Target, a DRTGG domain protein from Desulfococcus: MKISRIQELLEARYLTGEAFQDRSIWSACGGELVAEILKSADKDCVLLTGLTTSEVVRLGIIAEVGCIVFVRGRRVDRGVIDAAAECRLPLLSTSLPLFVACGQLYMDGLRGFAESW

Starting antibody Fv, numbered sequentially along each chain: VH: QVQLLESGGKLVKPGGSLRLSCAASGFTSSKYALIWIRQAPGKGLEWISYIAGRRGGKIYADSLMGRFTISRDNAKNSLYLQMNSLRTEDTAVYYCARLVLIRNPRGSKVLIIDHWGQGTLVTVSS VL: DIVMTQSPLSLPVTPGEPASISCRSSQSFDSDSPYNNYEWYLQKPGQSPQLLIYLISNRFSGVPDRFSGSGSGTDFTLKISRVEAEDAGVYYCMQAYLGLMTFGGGTKVEIK

Predicted starting complex, target first:
Amino acid sequence: MKISRIQELLEARYLTGEAFQDRSIWSACGGELVAEILKSADKDCVLLTGLTTSEVVRLGIIAEVGCIVFVRGRRVDRGVIDAAAECRLPLLSTSLPLFVACGQLYMDGLRGFAESW
Amino acid sequence: QVQLLESGGKLVKPGGSLRLSCAASGFTSSKYALIWIRQAPGKGLEWISYIAGRRGGKIYADSLMGRFTISRDNAKNSLYLQMNSLRTEDTAVYYCARLVLIRNPRGSKVLIIDHWGQGTLVTVSS
Amino acid sequence: DIVMTQSPLSLPVTPGEPASISCRSSQSFDSDSPYNNYEWYLQKPGQSPQLLIYLISNRFSGVPDRFSGSGSGTDFTLKISRVEAEDAGVYYCMQAYLGLMTFGGGTKVEIK
Repeated sequence: MKISRIQELLEARYLTGEAFQDRSIWSACGGELVAEILKSADKDCVLLTGLTTSEVVRLGIIAEVGCIVFVRGRRVDRGVIDAAAECRLPLLSTSLPLFVACGQLYMDGLRGFAESW
Repeated sequence: QVQLLESGGKLVKPGGSLRLSCAASGFTSSKYALIWIRQAPGKGLEWISYIAGRRGGKIYADSLMGRFTISRDNAKNSLYLQMNSLRTEDTAVYYCARLVLIRNPRGSKVLIIDHWGQGTLVTVSS
Repeated sequence: DIVMTQSPLSLPVTPGEPASISCRSSQSFDSDSPYNNYEWYLQKPGQSPQLLIYLISNRFSGVPDRFSGSGSGTDFTLKISRVEAEDAGVYYCMQAYLGLMTFGGGTKVEIK
């Protein structure tokens, strides 16, 4: 699934990284807690979250996520946007709640990574 | 066979600039996260910066105040640290190091430093 | 920012005797948080540091069984069951959190 498809499905806007809209996304991860996101985030995932802190961008850099989607129209500080832009990490914003946003991507065929059992 | 070799350390005046290099061999540097760590004479270890593998996302220690830039040249399999506005407090041995991702049995992901270079000495003195 | 406090600063040890090094973090460790890692490193005289322990208690490849790590919350311990001459050097604890790495001040282990 391309980032451009994610943007269309979620009626999202780019905060940064629109130049990378053709990047492929292979999985999805959604969460409202850093600890839960850390367990399921992986390479080339879309990370959906209501958390707008710099910690989320650092997590995206370390896990090498494909992009981050901020849900519920949360405001994102310019410093967070600039940090992601420097790292070529696309950030998007949607007005959808987390569950609905994850559901839209799931219905279009995107899945999460298997977690360790 | 994994090796990291730092170079470029020398005496520099305060306010000056210096670029350190780290030559990687025995592995493809773009597949690994790499870091710089320094050690002031008689002091402990201080992490400086991080560069992610494939996409090259960068993280810096807050203490650097935007004075240092980490970079990688994939064609040369090399890591760099550009240091600007050097201060006497920047006097240290500078190490480059490789991070690997380890997954424990509960699925947690952690980064460890599995290989260190030998270090290169930077002296900042008037 | 995380602060790592290590004790003792210097530890003279008789060969064959046990040694214990403590580290306290200003931020509590949650064992269920990925990327929140506790590690121990040894820097022998004239050498670069080398990894001993990761994730509080796991020995790195090639590290002798006499090294063990333990701890929870903010308090972590490295133990050496029987110190050997080759164990001399400076021991550092380190906490990694979301790409931020903070080392303790070091413990110099001297063999008497």

All structures and binding changes described here were predicted by a computational model, not observed in experiments.

## Trial 1: light Gly99

Light Gly99→Asp, in CDR-L3, was predicted to be deleterious. Glycine had only grazed target Ile62, whereas aspartate rested against it and formed a salt bridge with target Arg58. Elsewhere, heavy Lys109 lost its bridge to target Asp42. A side chain here may have cost more in crowding than the new charge pair returned. The starting design remained the parent.

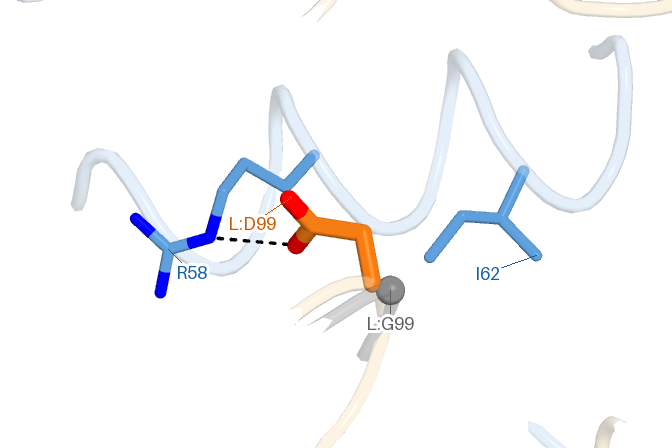
Light Gly99→Asp beside target Arg58 and Ile62, with the old side chain gray, the new one orange and target residues blue. These views use one predicted model apiece and draw its polar contacts as dashes; the text counts only contacts that most of the models share.

## Trial 2: light Pro34

Light Pro34→Trp, in CDR-L1, was predicted to be neutral and was not kept. Proline had lain against target Leu38 and Lys39, while the much larger tryptophan found no lasting partner. The contacts did not explain why that loss was tolerated.

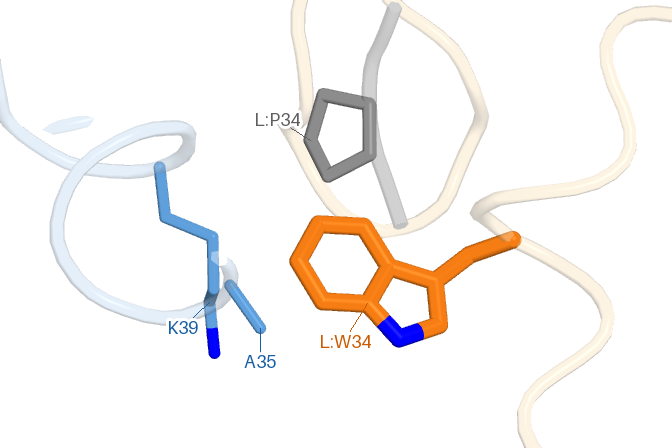
Light Pro34→Trp near target Ala35 and Lys39, with the old binder superimposed on the new pose.

## Trial 3: heavy Ser108

With heavy Ser108→Leu, in CDR-H3, predicted affinity increased, and the variant became the parent. Neither the small polar serine nor the hydrophobic leucine made a persistent contact with the target, so the contacts offered no explanation. An effect on the loop's shape was one possibility.

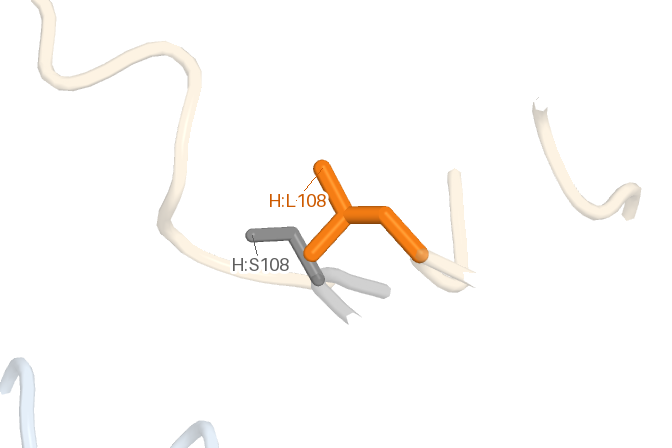
Heavy Ser108→Leu, with no target residue near enough to be shown.

## Trial 4: heavy Gly53 and Arg54

Heavy Gly53→Ala and Arg54→Thr, both in CDR-H2, were together expected to help and were carried forward. Alanine, like glycine, only brushed target Glu64. Arginine had formed a salt bridge with target Asp44 while lying against the similarly charged target Lys43; threonine merely skimmed target Lys43 and Glu64. A stiffer loop or reduced repulsion could have contributed, but this trial could not separate the changes.

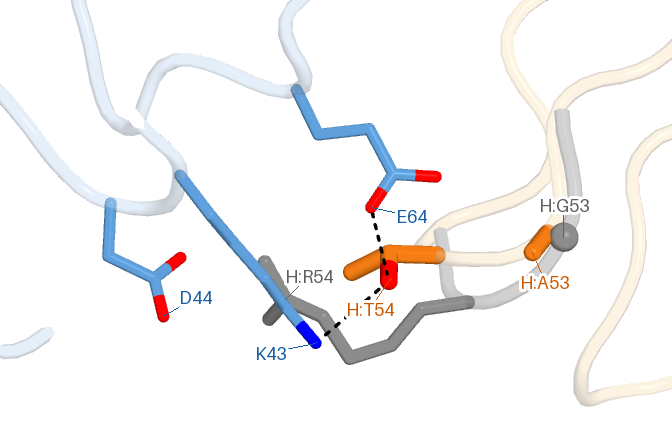
Heavy Gly53→Ala and Arg54→Thr with target Lys43, Asp44 and Glu64.

## Trial 5: light Pro34

Light Pro34→Asp lowered predicted affinity, so the parent stayed. Proline's packing against target Leu38 and Lys39 dwindled to a faint contact with Leu38, although light Tyr97 gained packing and a hydrogen bond with target Glu55. Since tryptophan had shed proline's contacts without a penalty, the likelier problem was a carboxylate beside a hydrophobic leucine.

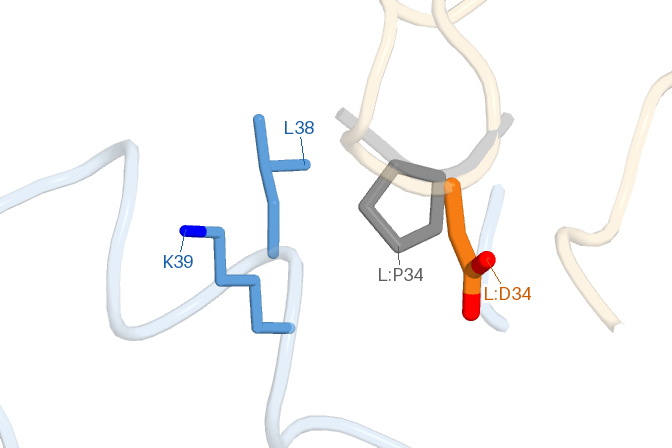
Light Pro34→Asp next to target Leu38 and Lys39.

## Trial 6: light Leu98

Light Leu98→Gln, in CDR-L3, was expected to hurt and was dropped. Leucine had nestled among the target's helical residues Val34, Leu38, Glu55, Arg58 and Leu59, with a backbone hydrogen bond to Arg58. Glutamine hydrogen-bonded to target Arg58 but packed only against Leu59, and heavy Tyr50 lost contact with target Ile61. A polar amide appeared to be a poor substitute in this largely hydrophobic site.

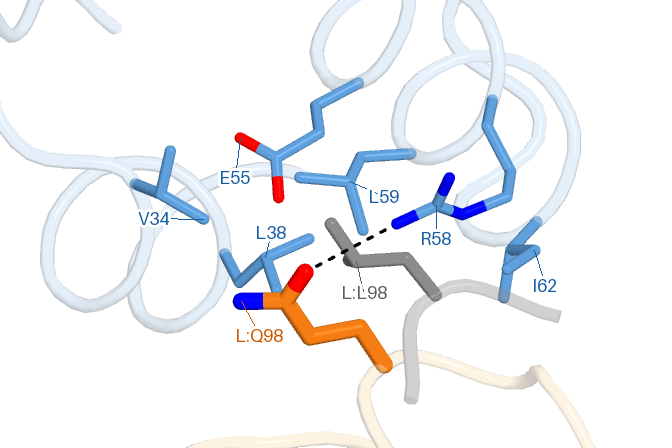
Light Leu98→Gln among target Val34, Leu38, Glu55, Arg58, Leu59 and Ile62.

## Trial 7: heavy Thr54 and light Ser33

Heavy Thr54→Glu with light Ser33→Val, in CDR-L1, left predicted affinity about the same, and neither was kept. Glutamate turned a marginal contact with target Lys43 into a salt bridge. Valine met target Ala35, whereas serine had grazed target Leu38. Heavy Leu108 and light Asp32 also engaged target Lys39, and light Tyr97 hydrogen-bonded to target Glu55. Light Leu98 lost its contact with target Leu38, however, which may have offset these gains.

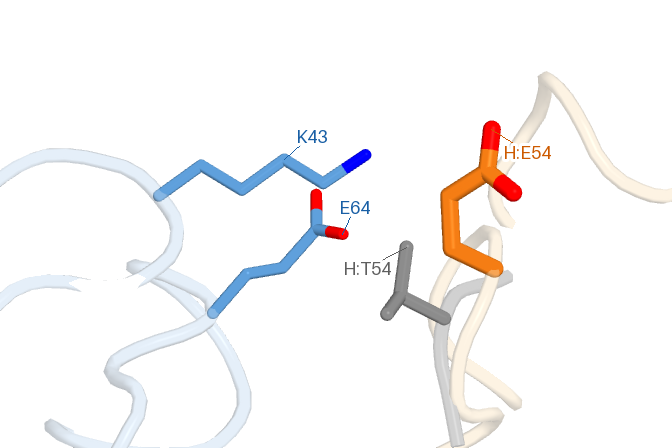
Heavy Thr54→Glu beside target Lys43 and Glu64.

## Trial 8: light Tyr97

After light Tyr97→His, in CDR-L3, predicted affinity was lower, and the parent was retained. Tyrosine had lightly touched target Val34, Glu55 and Arg58; the smaller histidine reached only Glu55. Light Leu98 also parted from target Val34, and heavy Tyr50 from target Ile61, suggesting that the larger ring helped position other interface residues.

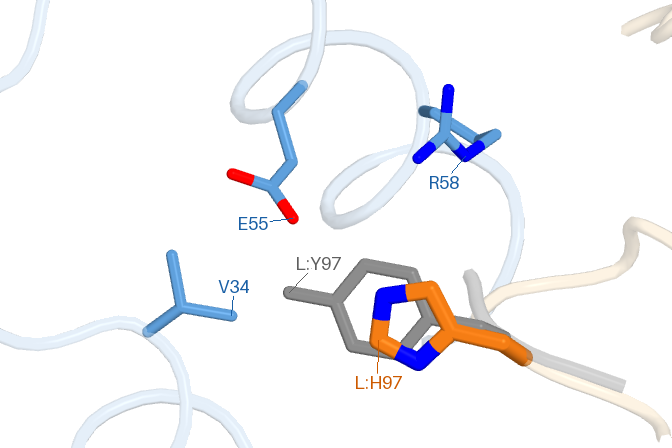
Light Tyr97→His with target Val34, Glu55 and Arg58.

## Trial 9: light Gly99

Light Gly99→Tyr was predicted to be strongly deleterious and was discarded. The ring pressed against target Ile62, which glycine had scarcely reached, but light Leu98 lost its backbone hydrogen bond to target Arg58. Contacts of heavy Tyr50 with target Ile61 and light Tyr35 with target Ala63 also disappeared. Together with the aspartate result, this suggested that the loop needed glycine's small size or backbone freedom.

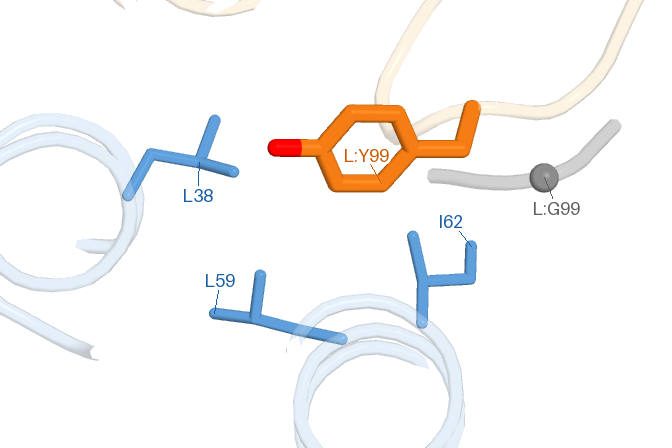
Light Gly99→Tyr near target Leu38, Leu59 and Ile62.

## Trial 10: heavy Leu111 and light Tyr97

Combining heavy Leu111→Phe, in CDR-H3, with light Tyr97→Thr decreased predicted affinity, and both were dropped. Phenylalanine, like leucine, only skimmed target Ile62. Of tyrosine's faint contacts, threonine kept just target Arg58. Light Leu98 lost target Val34 and Glu55, and heavy Tyr50 lost target Ile61. The pattern resembled trial 8, though neither change could be blamed alone.

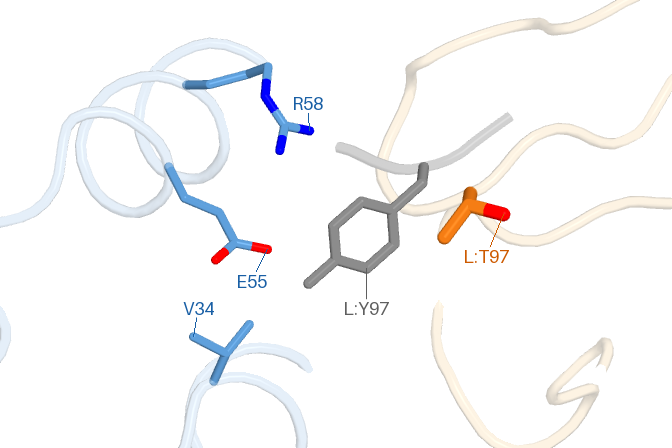
Light Tyr97→Thr with target Val34, Glu55 and Arg58.

## Trial 11: heavy Tyr50 and Arg55

Heavy Tyr50→Ser and Arg55→Tyr, in CDR-H2, were jointly expected to hurt, leaving the parent in place. Serine gave up the ring's packing against target Ile61 and Ile62. The new tyrosine stayed against target Arg23, replaced arginine's salt bridge to target Asp44 with a hydrogen bond, and added packing with target Glu64 and backbone hydrogen bonds to target Glu64 and Arg88. The lost hydrophobic cover may have outweighed these and other gains, but the changes were not separated here.

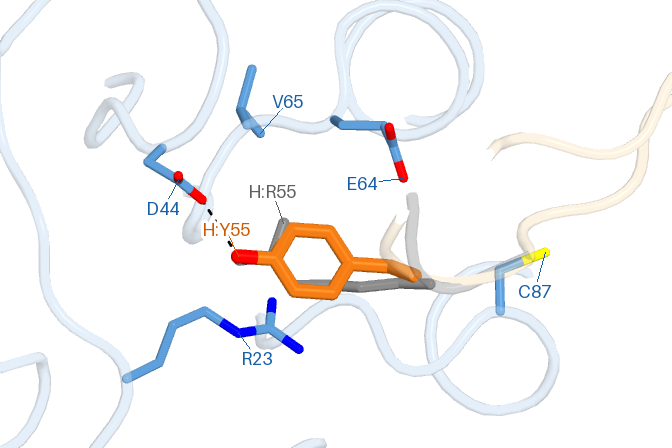
Heavy Arg55→Tyr among target Arg23, Asp44, Glu64, Val65 and Cys87.

## Trial 12: heavy Ile59 and light Leu100

With heavy Ile59→Tyr in CDR-H2 and light Leu100→Gln in CDR-L3, predicted affinity was far lower, and neither was adopted. Tyrosine kept isoleucine's contacts with target Arg58 and Ile61 but lost Ile62, while glutamine lay against target Arg58 as leucine had. Light Leu98 lost target Val34 and its backbone hydrogen bond to target Arg58. That bond had also vanished in trial 9, hinting that it mattered for seating CDR-L3.

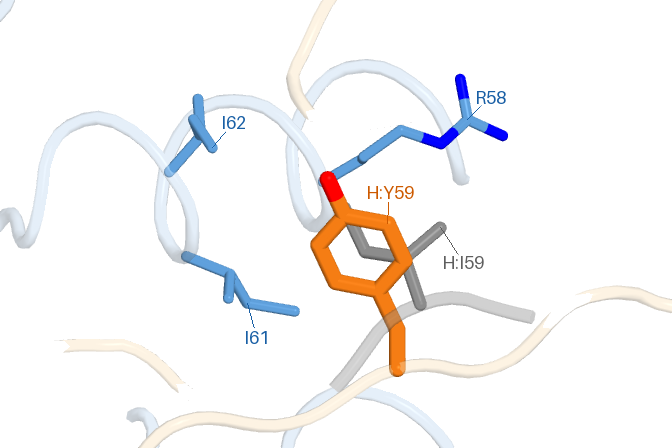
Heavy Ile59→Tyr beside target Arg58, Ile61 and Ile62.

## Trial 13: heavy Thr54

Heavy Thr54→Arg, restoring the original residue, was predicted to be beneficial and gave a new parent. Where threonine had hardly reached target Lys43 and Glu64, arginine lay against both, formed salt bridges with target Asp44 and Glu64, and hydrogen-bonded to the latter's backbone. Its long, positive side chain seemed well suited to these acidic loop residues. This design differed from that of trial 3 only by heavy Gly53→Ala, which pointed to alanine as the source of the gain in trial 4.

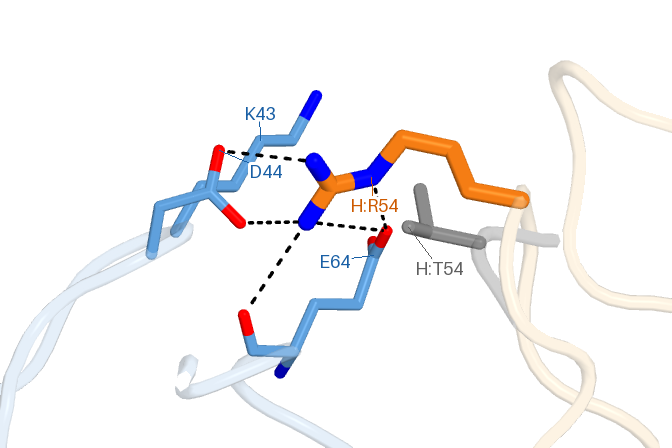
Heavy Thr54→Arg with target Lys43, Asp44 and Glu64.

## Trial 14: heavy Tyr50

Heavy Tyr50→Trp decreased predicted affinity and was not retained. Tyrosine had covered target Ile61 and Ile62, but tryptophan met only Ile62. Heavy Arg54 lost its hydrogen bond to the target Glu64 backbone, and light Leu98 its packing with target Arg58 and Leu59. The bulkier ring probably disturbed the fit of both chains.

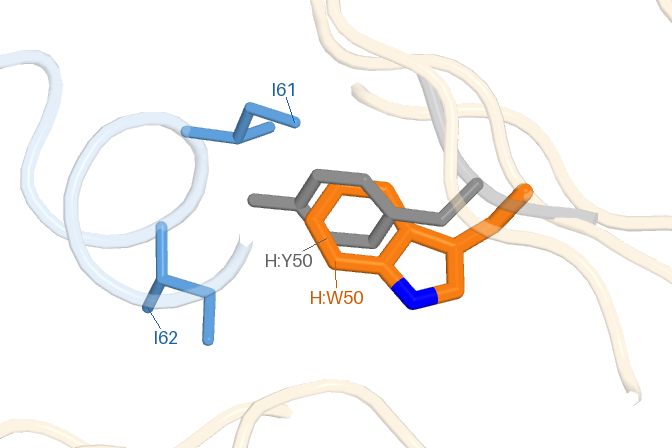
Heavy Tyr50→Trp next to target Ile61 and Ile62.

## Trial 15: light Pro34

Light Pro34→Asp, repeated on the current parent, was again predicted to be deleterious and was dropped. Proline's packing with target Leu38 and Lys39 became glancing, and aspartate formed no salt bridge with that lysine. Light Tyr97 gained contact with target Glu55, but heavy Lys109 lost its bridge to target Asp42. A nearby positive charge was apparently not enough to accommodate an acid here.

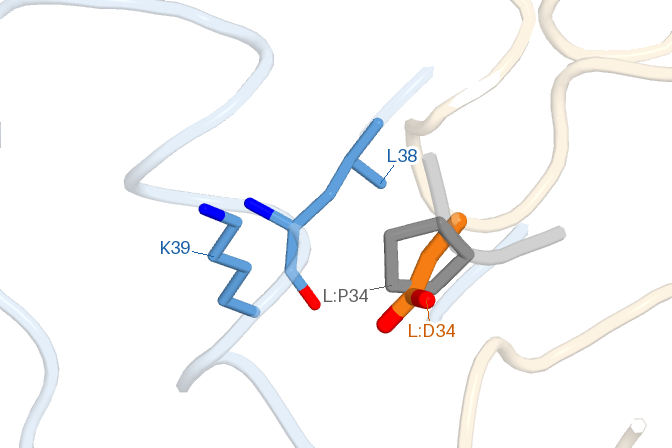
Light Pro34→Asp beside target Leu38 and Lys39.

## Trial 16: heavy Arg55

Heavy Arg55→Tyr, this time alone, was expected to hurt, and the parent stood. Tyrosine kept the contact with target Arg23 without arginine's like charge, but exchanged the salt bridge to target Asp44 for a hydrogen bond. Neighbouring heavy Arg54 also lost its salt bridge to target Glu64. Pairing with these acids seemed to be worth more than relieving the repulsion.

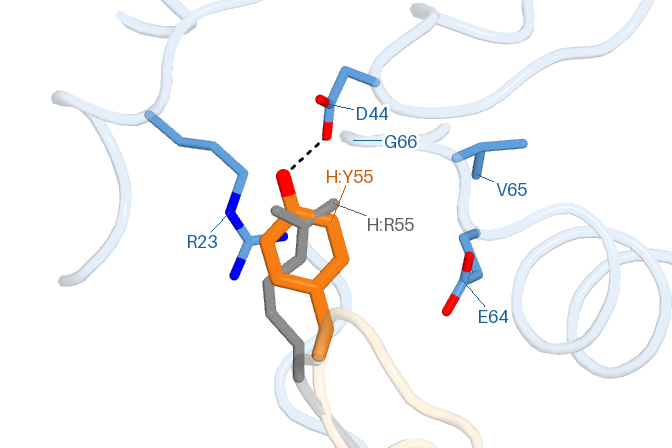
Heavy Arg55→Tyr among target Arg23, Asp44, Glu64, Val65 and Gly66.

## Trial 17: light Tyr35

For light Tyr35→Ile, in CDR-L1, predicted affinity was lower, and the change was not kept. Tyrosine had spanned target Leu38, Ile62 and Ala63, whereas isoleucine sat against target Val34 and Leu38. Hydrophobicity alone appeared insufficient without the ring's reach across both helical segments.

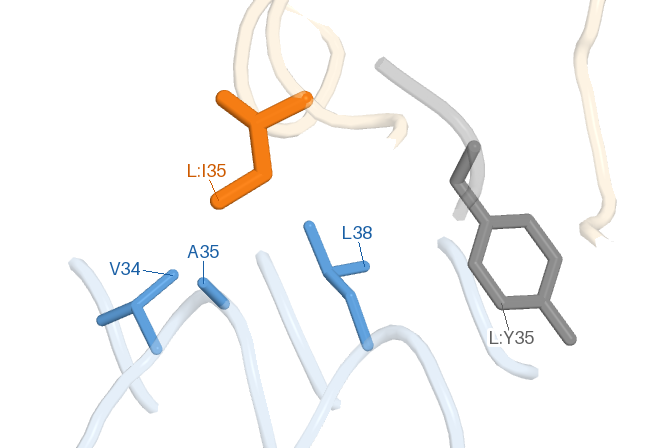
Light Tyr35→Ile near target Val34, Ala35 and Leu38, with the old binder superimposed on the new pose.

## The resulting design

The best design came from trial 13. It carried heavy Gly53→Ala and Ser108→Leu with an unchanged light chain, and its predicted affinity was far higher than the starting design's. Its interface was modelled with confidence.

Final sequence: VH: QVQLLESGGKLVKPGGSLRLSCAASGFTSSKYALIWIRQAPGKGLEWISYIAARRGGKIYADSLMGRFTISRDNAKNSLYLQMNSLRTEDTAVYYCARLVLIRNPRGLKVLIIDHWGQGTLVTVSS VL: DIVMTQSPLSLPVTPGEPASISCRSSQSFDSDSPYNNYEWYLQKPGQSPQLLIYLISNRFSGVPDRFSGSGSGTDFTLKISRVEAEDAGVYYCMQAYLGLMTFGGGTKVEIK

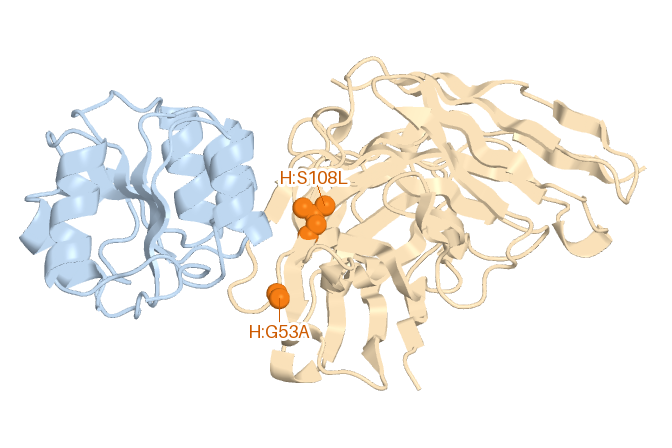
The final complex, with the target pale blue, the binder pale orange and side chains that differ from the start as orange spheres.

## What the predictions favored

Against the target's helices, the predictions favored closely fitted hydrophobic and aromatic side chains: light Leu98 among target Val34, Leu38 and Leu59, light Tyr35 reaching target Ile62 and Ala63, and heavy Tyr50 over target Ile61 and Ile62. Light Tyr97 and Gly99 appeared to support that fit. Heavy Ile59 and light Leu100 lay against target Arg58 and were poorly replaced as a pair.

At the target's loops, positive charge was favored, with heavy Arg54 and Arg55 engaging target Asp44, Arg54 also reaching target Glu64, and heavy Lys109 pairing with target Asp42. Heavy Ala53 and Leu108 were preferred despite little direct contact.

The predictions argued against a side chain at light 99, an acid at light 34, a polar residue at light 98, smaller residues at light 35 and 97, and a larger ring at heavy 50. New contacts generally did not pay when they disturbed light Leu98, especially its backbone hydrogen bond to target Arg58.